Mutations in a minibinder against an elongation factor EFG domain-containing protein

The binder covers a largely hydrophobic helix face, the neighbouring strand edge and part of a second helix on its target, an elongation factor EFG domain-containing protein from Gammaproteobacteria. All structures here are computer models, and every effect on binding is predicted from them, not measured.

Target sequence: MDSKEVAFVNAGRKAFLDAVSNAKPLVLEPMVDLEIAVPADSMGDITGDLSSRRGRVASTDAASGGRMVISGQAPLAEMGDYQSRLKSVTGGEGSYTMEFAGYEPAPAAVQKSLMASFEHPEDE

Starting binder, 65 residues: NPLSEERKRELRERFAVLASELYREFLEIVKSARRGGGEISGFENDEDLRRLAKEAAKNFDKAIQ

The predicted pose of the binder on its target:
Amino acid sequence: MDSKEVAFVNAGRKAFLDAVSNAKPLVLEPMVDLEIAVPADSMGDITGDLSSRRGRVASTDAASGGRMVISGQAPLAEMGDYQSRLKSVTGGEGSYTMEFAGYEPAPAAVQKSLMASFEHPEDE
Amino acid sequence: NPLSEERKRELRERFAVLASELYREFLEIVKSARRGGGEISGFENDEDLRRLAKEAAKNFDKAIQ
Repeated sequence: MDSKEVAFVNAGRKAFLDAVSNAKPLVLEPMVDLEIAVPADSMGDITGDLSSRRGRVASTDAASGGRMVISGQAPLAEMGDYQSRLKSVTGGEGSYTMEFAGYEPAPAAVQKSLMASFEHPEDE
Repeated sequence: NPLSEERKRELRERFAVLASELYREFLEIVKSARRGGGEISGFENDEDLRRLAKEAAKNFDKAIQ
């Protein structure tokens, strides 16, 4: 590729990537609201597991029969194995529901991966 | 020499080909985010993607002035 062709490709790529950057793109990930019902003696394990999944606890409430209901939120991406994990941790006694709760910005590492090809194409 | 109008037309045609290739690459990034259940803000629908093509062409016209 001669130097005129390289200059054309570089100018054209810059024109396109500037248009992408002007929209200030941000990767968003889906979040879910969780209601988790477990035996009270499993609470520490459940809240610890939820934290490891980038989740957060909004509230906890006592229920009948020595049970607790945990209300929280976590990224959908972290919930793929949750049914199996919950049953294992609670000896089969735990249950949960989840509902879509909207979008939030994905982790910085994900944002960096997307932005690398747009911000520093010549350096990569 | 300043670029002639004939030369500018030629460069715009070549840019249309290049931009279609870059657009396809970018669309794969959008599709990848959507396969994970996510989105890319600023590019949630077809109107946003059409705006991208128009803005890129405008940027290229500035570059060859």

The binder meets this surface with two helices and a short strand. Mutations are always in the binder. Each mutant is compared with the parent, the best design so far, which is initially the starting binder.

Mutant 1. Glu39 to Asp, Leu52 to Arg and Glu55 to Gln make the modelled interaction much weaker. No reliable pose emerges, so the new contacts are unknown. In the parent, Leu52 on the second helix rests against target Phe16, Ala19 and Val20, a nonpolar patch that probably suits a charged arginine poorly.

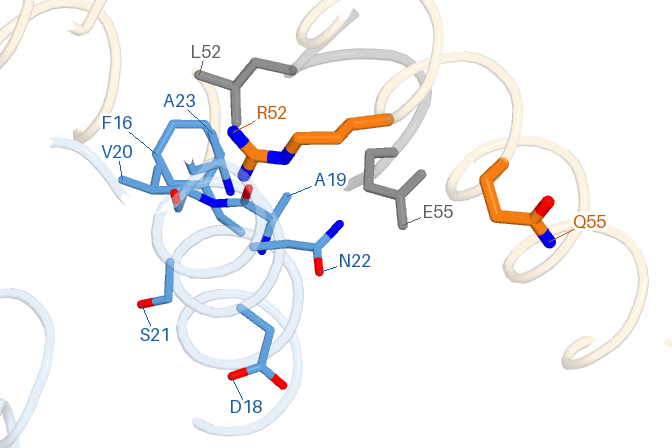
Leu52 to Arg and Glu55 to Gln, laid onto the parent's pose near target Phe16, Ala19 and Val20, with old side chains gray, new ones orange and target residues blue. Only one of the repeated predictions is pictured each time, with dashes for its possible hydrogen bonds; the discussion ignores those that don't recur across predictions.

Mutant 2. With Leu22 to His, Glu39 to Tyr and Asn59 to Glu, the modelled interaction weakens, and the binder's placement is uncertain. Histidine puts a polar ring where leucine lay against target Arg13 and Phe16. Glutamate lacks the amide with which Asn59 can donate a hydrogen bond to the backbone of target Ala15. Either change could contribute.

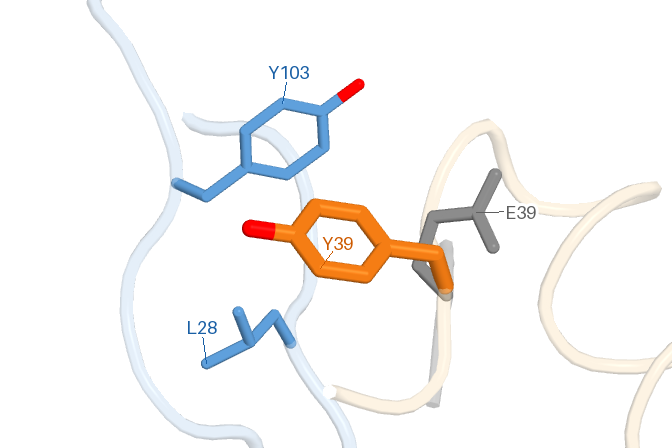
Glu39 to Tyr, with target Leu28 and Tyr103.

Mutant 3. Phe26 to Leu, Gly38 to Leu and Glu39 to Arg strengthen the modelled interaction, and all three pass into the new parent. The loop glycine only grazed the target, whereas Leu38 lies against target Val27 and Glu29. Arg39 preserves the backbone hydrogen bond to target Leu28 and the contact with Tyr103. Binder Leu26 keeps target Phe118 but gives up Phe16 and Val20, and binder Ile40 loses target Pro25. The added loop packing may outweigh these losses, although it is not tested alone.

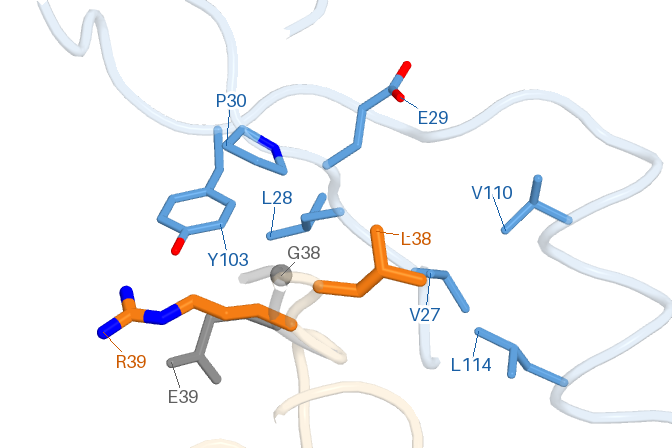
Glu39 to Arg and Gly38 to Leu, with target Val27, Leu28, Glu29 and Tyr103.

Mutant 4. Arg14 to Trp, Ile29 to Asn and Gly37 to Asp give a weaker modelled interaction. Trp14, on the first helix, touches target Phe8 and Val9 but cannot form arginine's salt bridge with Glu5. Asn29 scarcely reaches target Phe118, against which isoleucine rested. Binder Phe60 also trades target Phe8 for Ala11, and Glu55 loses a hydrogen bond to target Asn22. A new contact between Asp37 and target Pro30 apparently does not compensate.

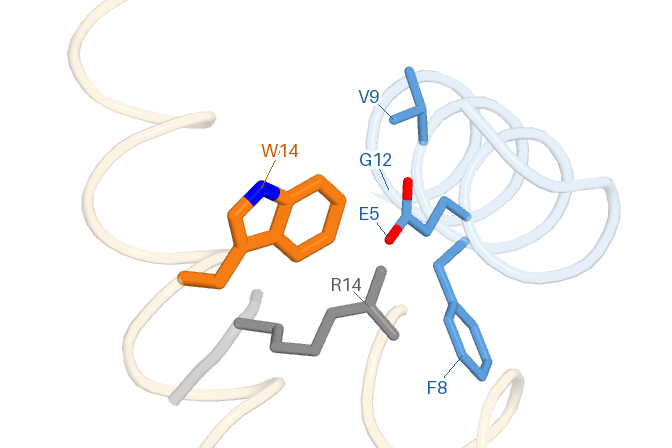
Arg14 to Trp, with target Glu5, Phe8 and Val9.

Mutant 5. After Ile29 to Tyr, Arg39 to Phe and Leu52 to Met, the modelled interaction is much weaker. Tyr29 contacts target Leu114 instead of Phe118. Phe39 keeps the strand pairing and adds packing against target Leu28, while Met52 has the same partners as leucine. These modest differences do not explain so large a decline.

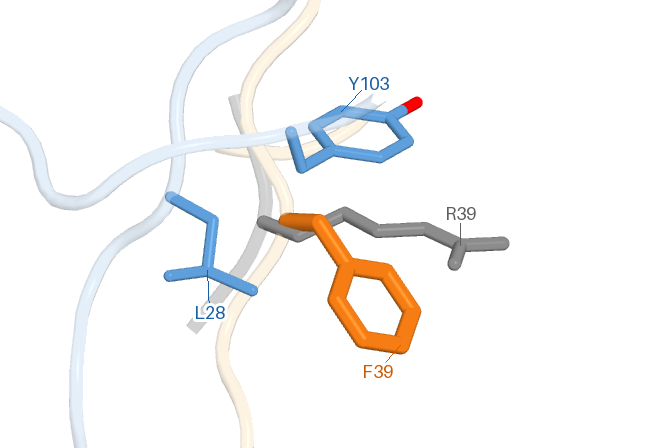
Arg39 to Phe, with target Leu28 and Tyr103.

Mutant 6. Arg14 to Ile, Arg39 to Thr and Ile40 to Leu greatly weaken the modelled interaction, leaving no dependable pose. Isoleucine cannot pair with target Glu5, and threonine offers less side chain to lay against target Tyr103. Ile40 makes only glancing contacts in the parent, but leucine generally favors strands less and might unsettle this one.

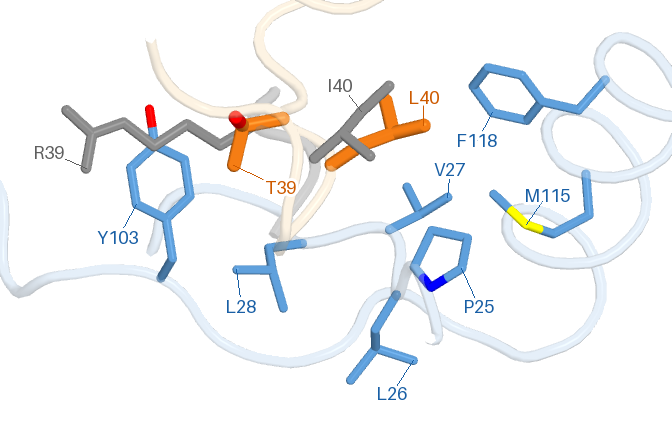
Arg39 to Thr and Ile40 to Leu, with target Pro25, Leu28 and Tyr103.

Mutant 7. Combining Arg14 to Trp, Leu22 to Gln and Ala56 to Glu weakens the modelled interaction sharply. The complex is too uncertain to read contacts from. Leu22 and Ala56 approach target Phe16 from different binder helices, so the mutations probably bring polar groups to an aromatic ring better served by hydrocarbon. The arginine that pairs with target Glu5 is also gone.

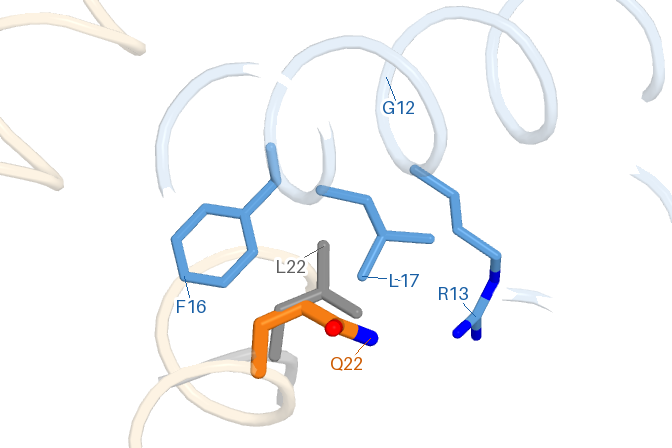
Leu22 to Gln, with target Arg13 and Phe16.

Mutant 8. Leu11 to Val, Leu52 to Arg and Ala56 to Asn yield a far weaker modelled interaction, without a settled pose. Valine shortens a side chain that reaches target Phe8. The other two mutations replace nonpolar neighbours of target Phe16 with groups that are generally costly to bury without hydrogen-bond partners.

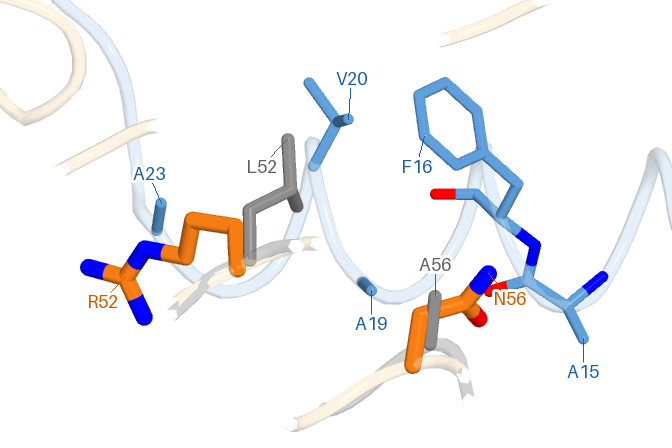
Ala56 to Asn and Leu52 to Arg, with target Phe16, Ala19 and Val20.

Mutant 9. With Leu52 to Met and Phe60 to Asn, the modelled interaction loses much of its strength and the pose becomes doubtful. The parent's Phe60 spans target Phe8, Gly12 and Ala15, where the two small residues leave room for a ring. Asparagine is unlikely to fill that space, although Met52, also present in mutant 5, may share responsibility.

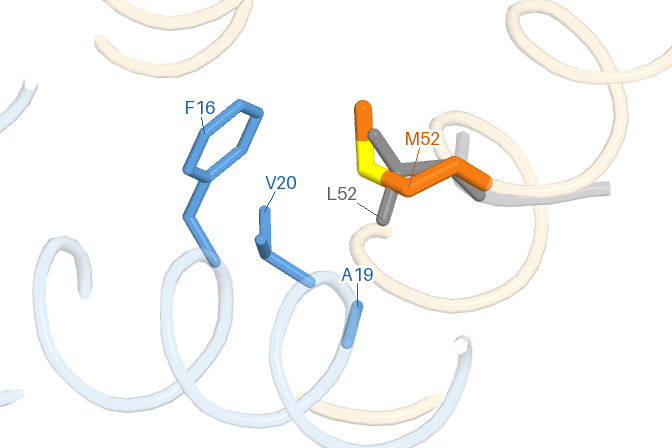
Leu52 to Met, with target Phe16, Ala19 and Val20.

Mutant 10. Arg14 to Asp, Leu22 to Val and Leu26 to Ala leave the modelled interaction much weaker. No trustworthy pose is found. Aspartate would bring a like charge toward target Glu5, and the two shortened side chains would offer less surface to target Phe16 and Phe118. Being nonpolar may not be enough if a residue cannot reach its partner.

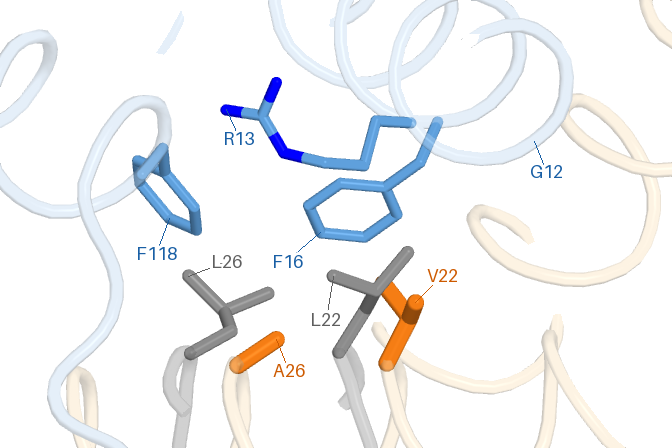
Leu22 to Val and Leu26 to Ala, with target Arg13, Phe16 and Phe118.

Mutant 11. Under Arg39 to His, Phe43 to Asn and Glu55 to Arg, the modelled interaction weakens greatly, and the binder cannot be placed with assurance. In the parent, the loop residue Phe43 covers target Val20, Ala23 and Pro25, while Glu55 hydrogen-bonds to target Asn22. Losing nonpolar cover at position 43 is one plausible cause.

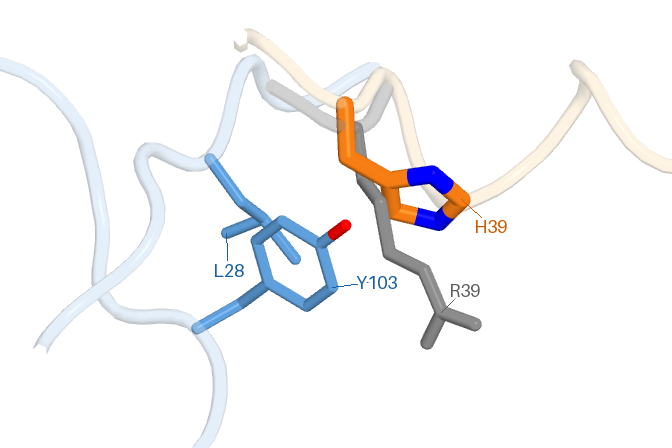
Arg39 to His, with target Leu28 and Tyr103.

Mutant 12. Leu18 to Phe, Arg39 to Lys and Asn59 to Glu produce a much weaker modelled interaction. Phe18 adds target Phe8 and Val9 to leucine's contact with Gly12, and Lys39 maintains the strand pairing. Glu59, however, loses the hydrogen bond to the backbone of target Ala15 and sits close to target Asp18. Repulsion between these acids may offset the extra packing.

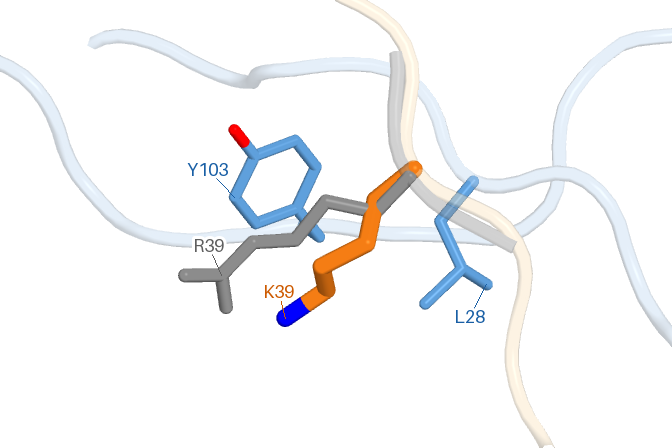
Arg39 to Lys, with target Leu28 and Tyr103.

Mutant 13. Arg14 to Ala and Leu18 to Ala severely weaken the modelled interaction, and no reliable pose remains. The truncations remove the side chains that pair with target Glu5 and cover Phe8 and Gly12. Since alanine usually sits well in a helix, lost contact is a likelier cause than lost structure.

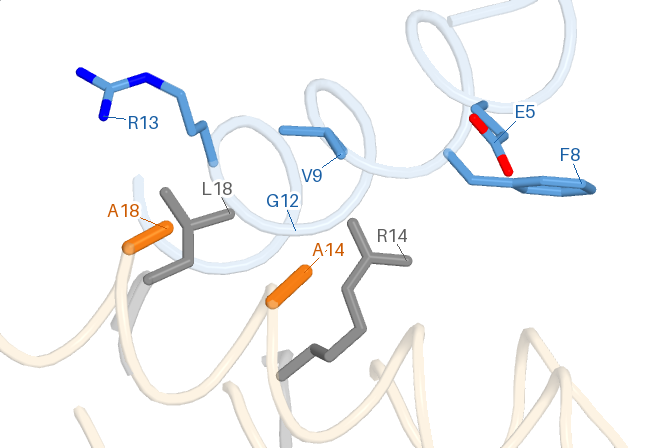
Leu18 to Ala and Arg14 to Ala, with target Glu5, Phe8 and Gly12.

Mutant 14. Phe15 to Tyr and Leu38 to Gln leave the modelled interaction essentially unchanged, and the parent is retained. Tyr15 still covers target Gly12, though no longer Ala15. Gln38 meets target Val27 and Glu29 as leucine does, suggesting that this loop position can use a polar side chain of similar reach.

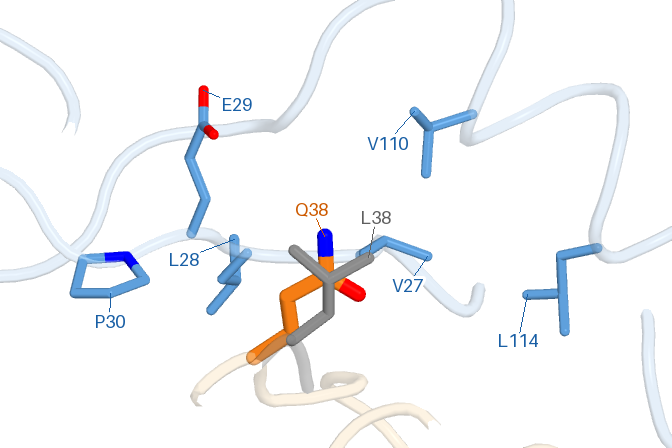
Leu38 to Gln, with target Val27 and Glu29.

Mutant 15. With Ile29 to Phe and Leu52 to Val, the modelled interaction gets stronger, and both mutations are carried forward. Phe29 rests on target Leu114 rather than Phe118, and the smaller Val52 retains target Phe16, Ala19 and Val20. Binder Ile40 regains target Pro25, while Ser41 loses a hydrogen bond to the backbone of target Leu26. Tyr29 and Met52 have the same partners in mutant 5, so the gain may reflect a finer point of fit.

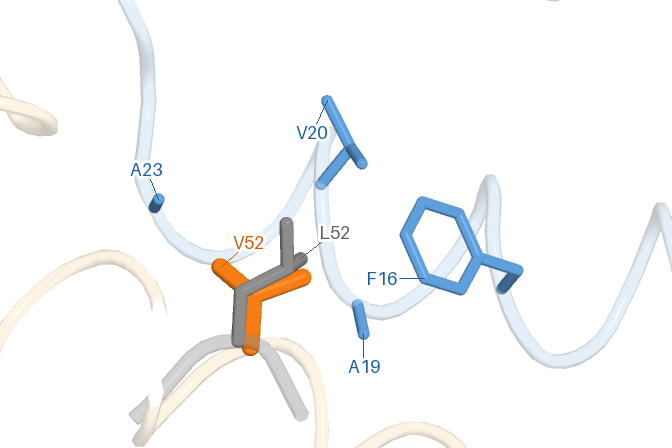
Leu52 to Val, with target Phe16, Ala19 and Val20.

Mutant 16. Leu22 to Pro, Arg39 to Tyr and Ile40 to Asp make the modelled interaction far weaker, with the pose unresolved. Proline probably distorts the first helix where it crosses target Arg13 and Phe16. Aspartate places a charge on the strand where isoleucine lay against target Pro25.

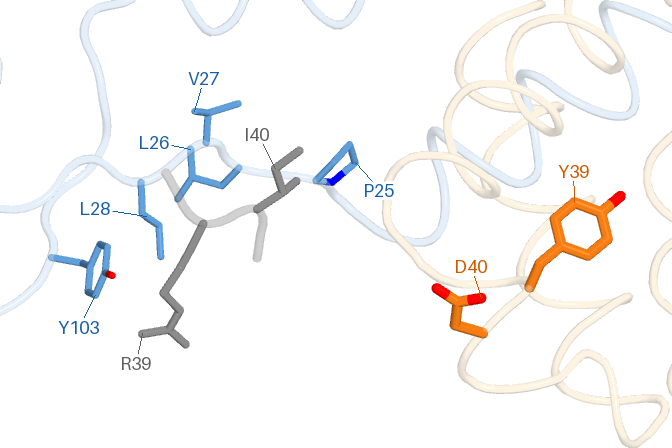
Arg39 to Tyr and Ile40 to Asp, laid onto the parent's pose near target Pro25, Leu28 and Tyr103.

Mutant 17. Following Leu26 to Ile, Ala56 to His and Phe60 to Thr, the modelled interaction is greatly weakened and its geometry uncertain. Isoleucine is a conservative replacement beside target Phe118. Histidine may crowd target Phe16, however, and threonine removes the ring that covers target Phe8, Gly12 and Ala15.

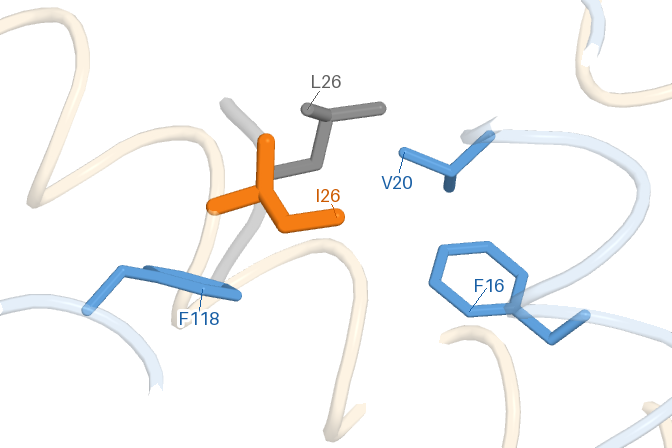
Leu26 to Ile, with target Phe16, Val20 and Phe118.

Mutant 18. Ser41 to Ala, Phe43 to Leu and Glu55 to Gln give a stronger modelled interaction, and this mutant becomes the parent. Ala41 keeps the backbone pairing with target Leu26, which needs no side-chain hydroxyl. Leu43 retains target Pro25 but releases Val20 and Ala23, and Gln55 keeps target Ala19 without the hydrogen bond to Asn22. Binder Leu26 now reaches target Val20, while Phe15 loses target Ala15. The smaller residues may let the binder settle better, but these contacts, mostly losses, do not establish why.

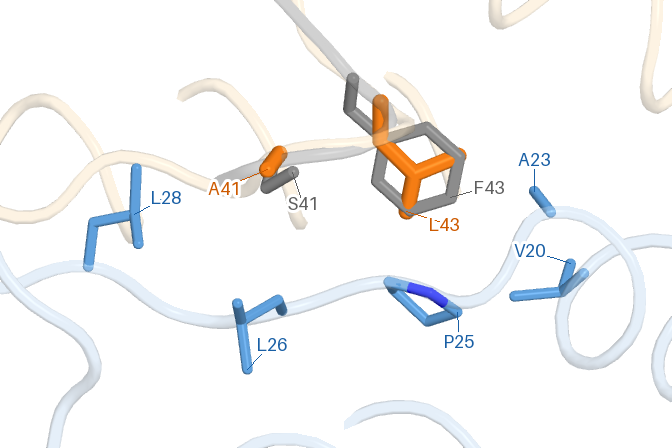
Ser41 to Ala and Phe43 to Leu, with target Val20, Ala23, Pro25, Leu26 and Leu28.

Mutant 19. Phe29 to Trp, Val52 to Trp and Ala56 to Tyr result in a much weaker modelled interaction, with no convincing pose. In this parent, Phe29 already fits against target Leu114, Met115 and Phe118, Val52 against Ala19 and Val20, and Ala56 against Phe16. Three bulkier side chains probably overfill these spaces.

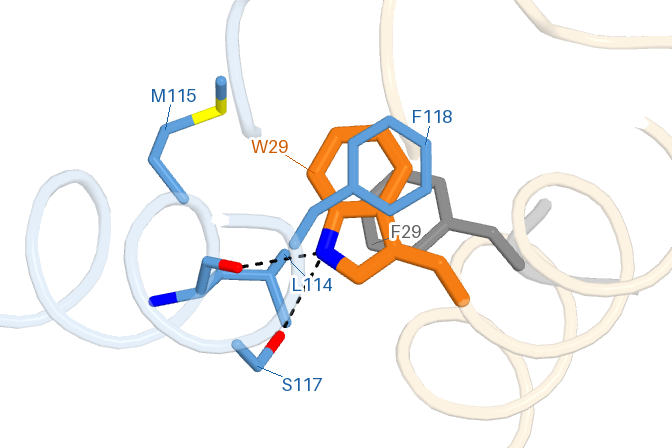
Phe29 to Trp, with target Leu114, Met115 and Phe118.

The best design is mutant 18, which accumulates the mutations of mutants 3, 15 and 18. Its modelled interaction is much stronger than the starting binder's, and its interface is predicted with confidence.

Final binder: NPLSEERKRELRERFAVLASELYRELLEFVKSARRGGLRIAGLENDEDLRRVAKQAAKNFDKAIQ

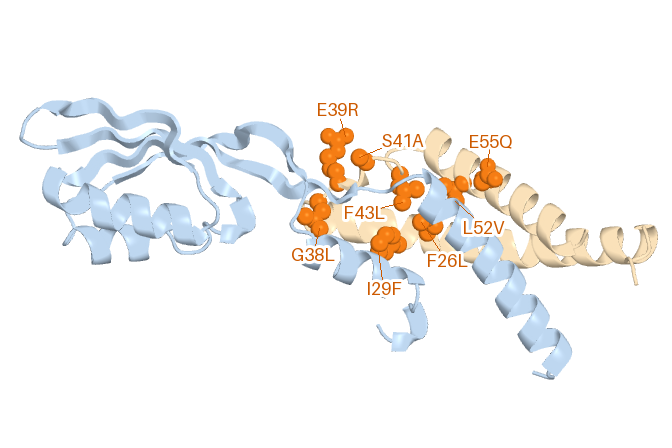
The whole final complex, with the target pale blue, the binder pale orange and side chains that differ from the start as orange spheres.

Because mutations always come in groups, preferences at single positions remain inferences. The predictions favor nonpolar side chains of matched size along the target's main helix. Binder Leu11, Phe15, Leu18 and Phe60 cover the stretch around target Phe8 and Gly12, and binder Leu22, Tyr23, Leu26 and Ala56 surround target Phe16. A compact valine at position 52 suits target Ala19 and Val20, while phenylalanine at 29 suits the patch formed by target Leu114, Met115 and Phe118.

The favored polar contacts are binder Arg14 with target Glu5, binder Asn59 with the backbone of target Ala15, and backbone pairing of binder Arg39 and Ala41 with target Leu28 and Leu26. Around that strand, the predictions favor leucine or glutamine at 38, and nonpolar residues at 40 and 43 against target Pro25. They disfavor designs that lose Arg14 or the ring at 60, replace Leu22, enlarge Ala56, put a long or bulky side chain at 52, or place an acid at 59 beside target Asp18.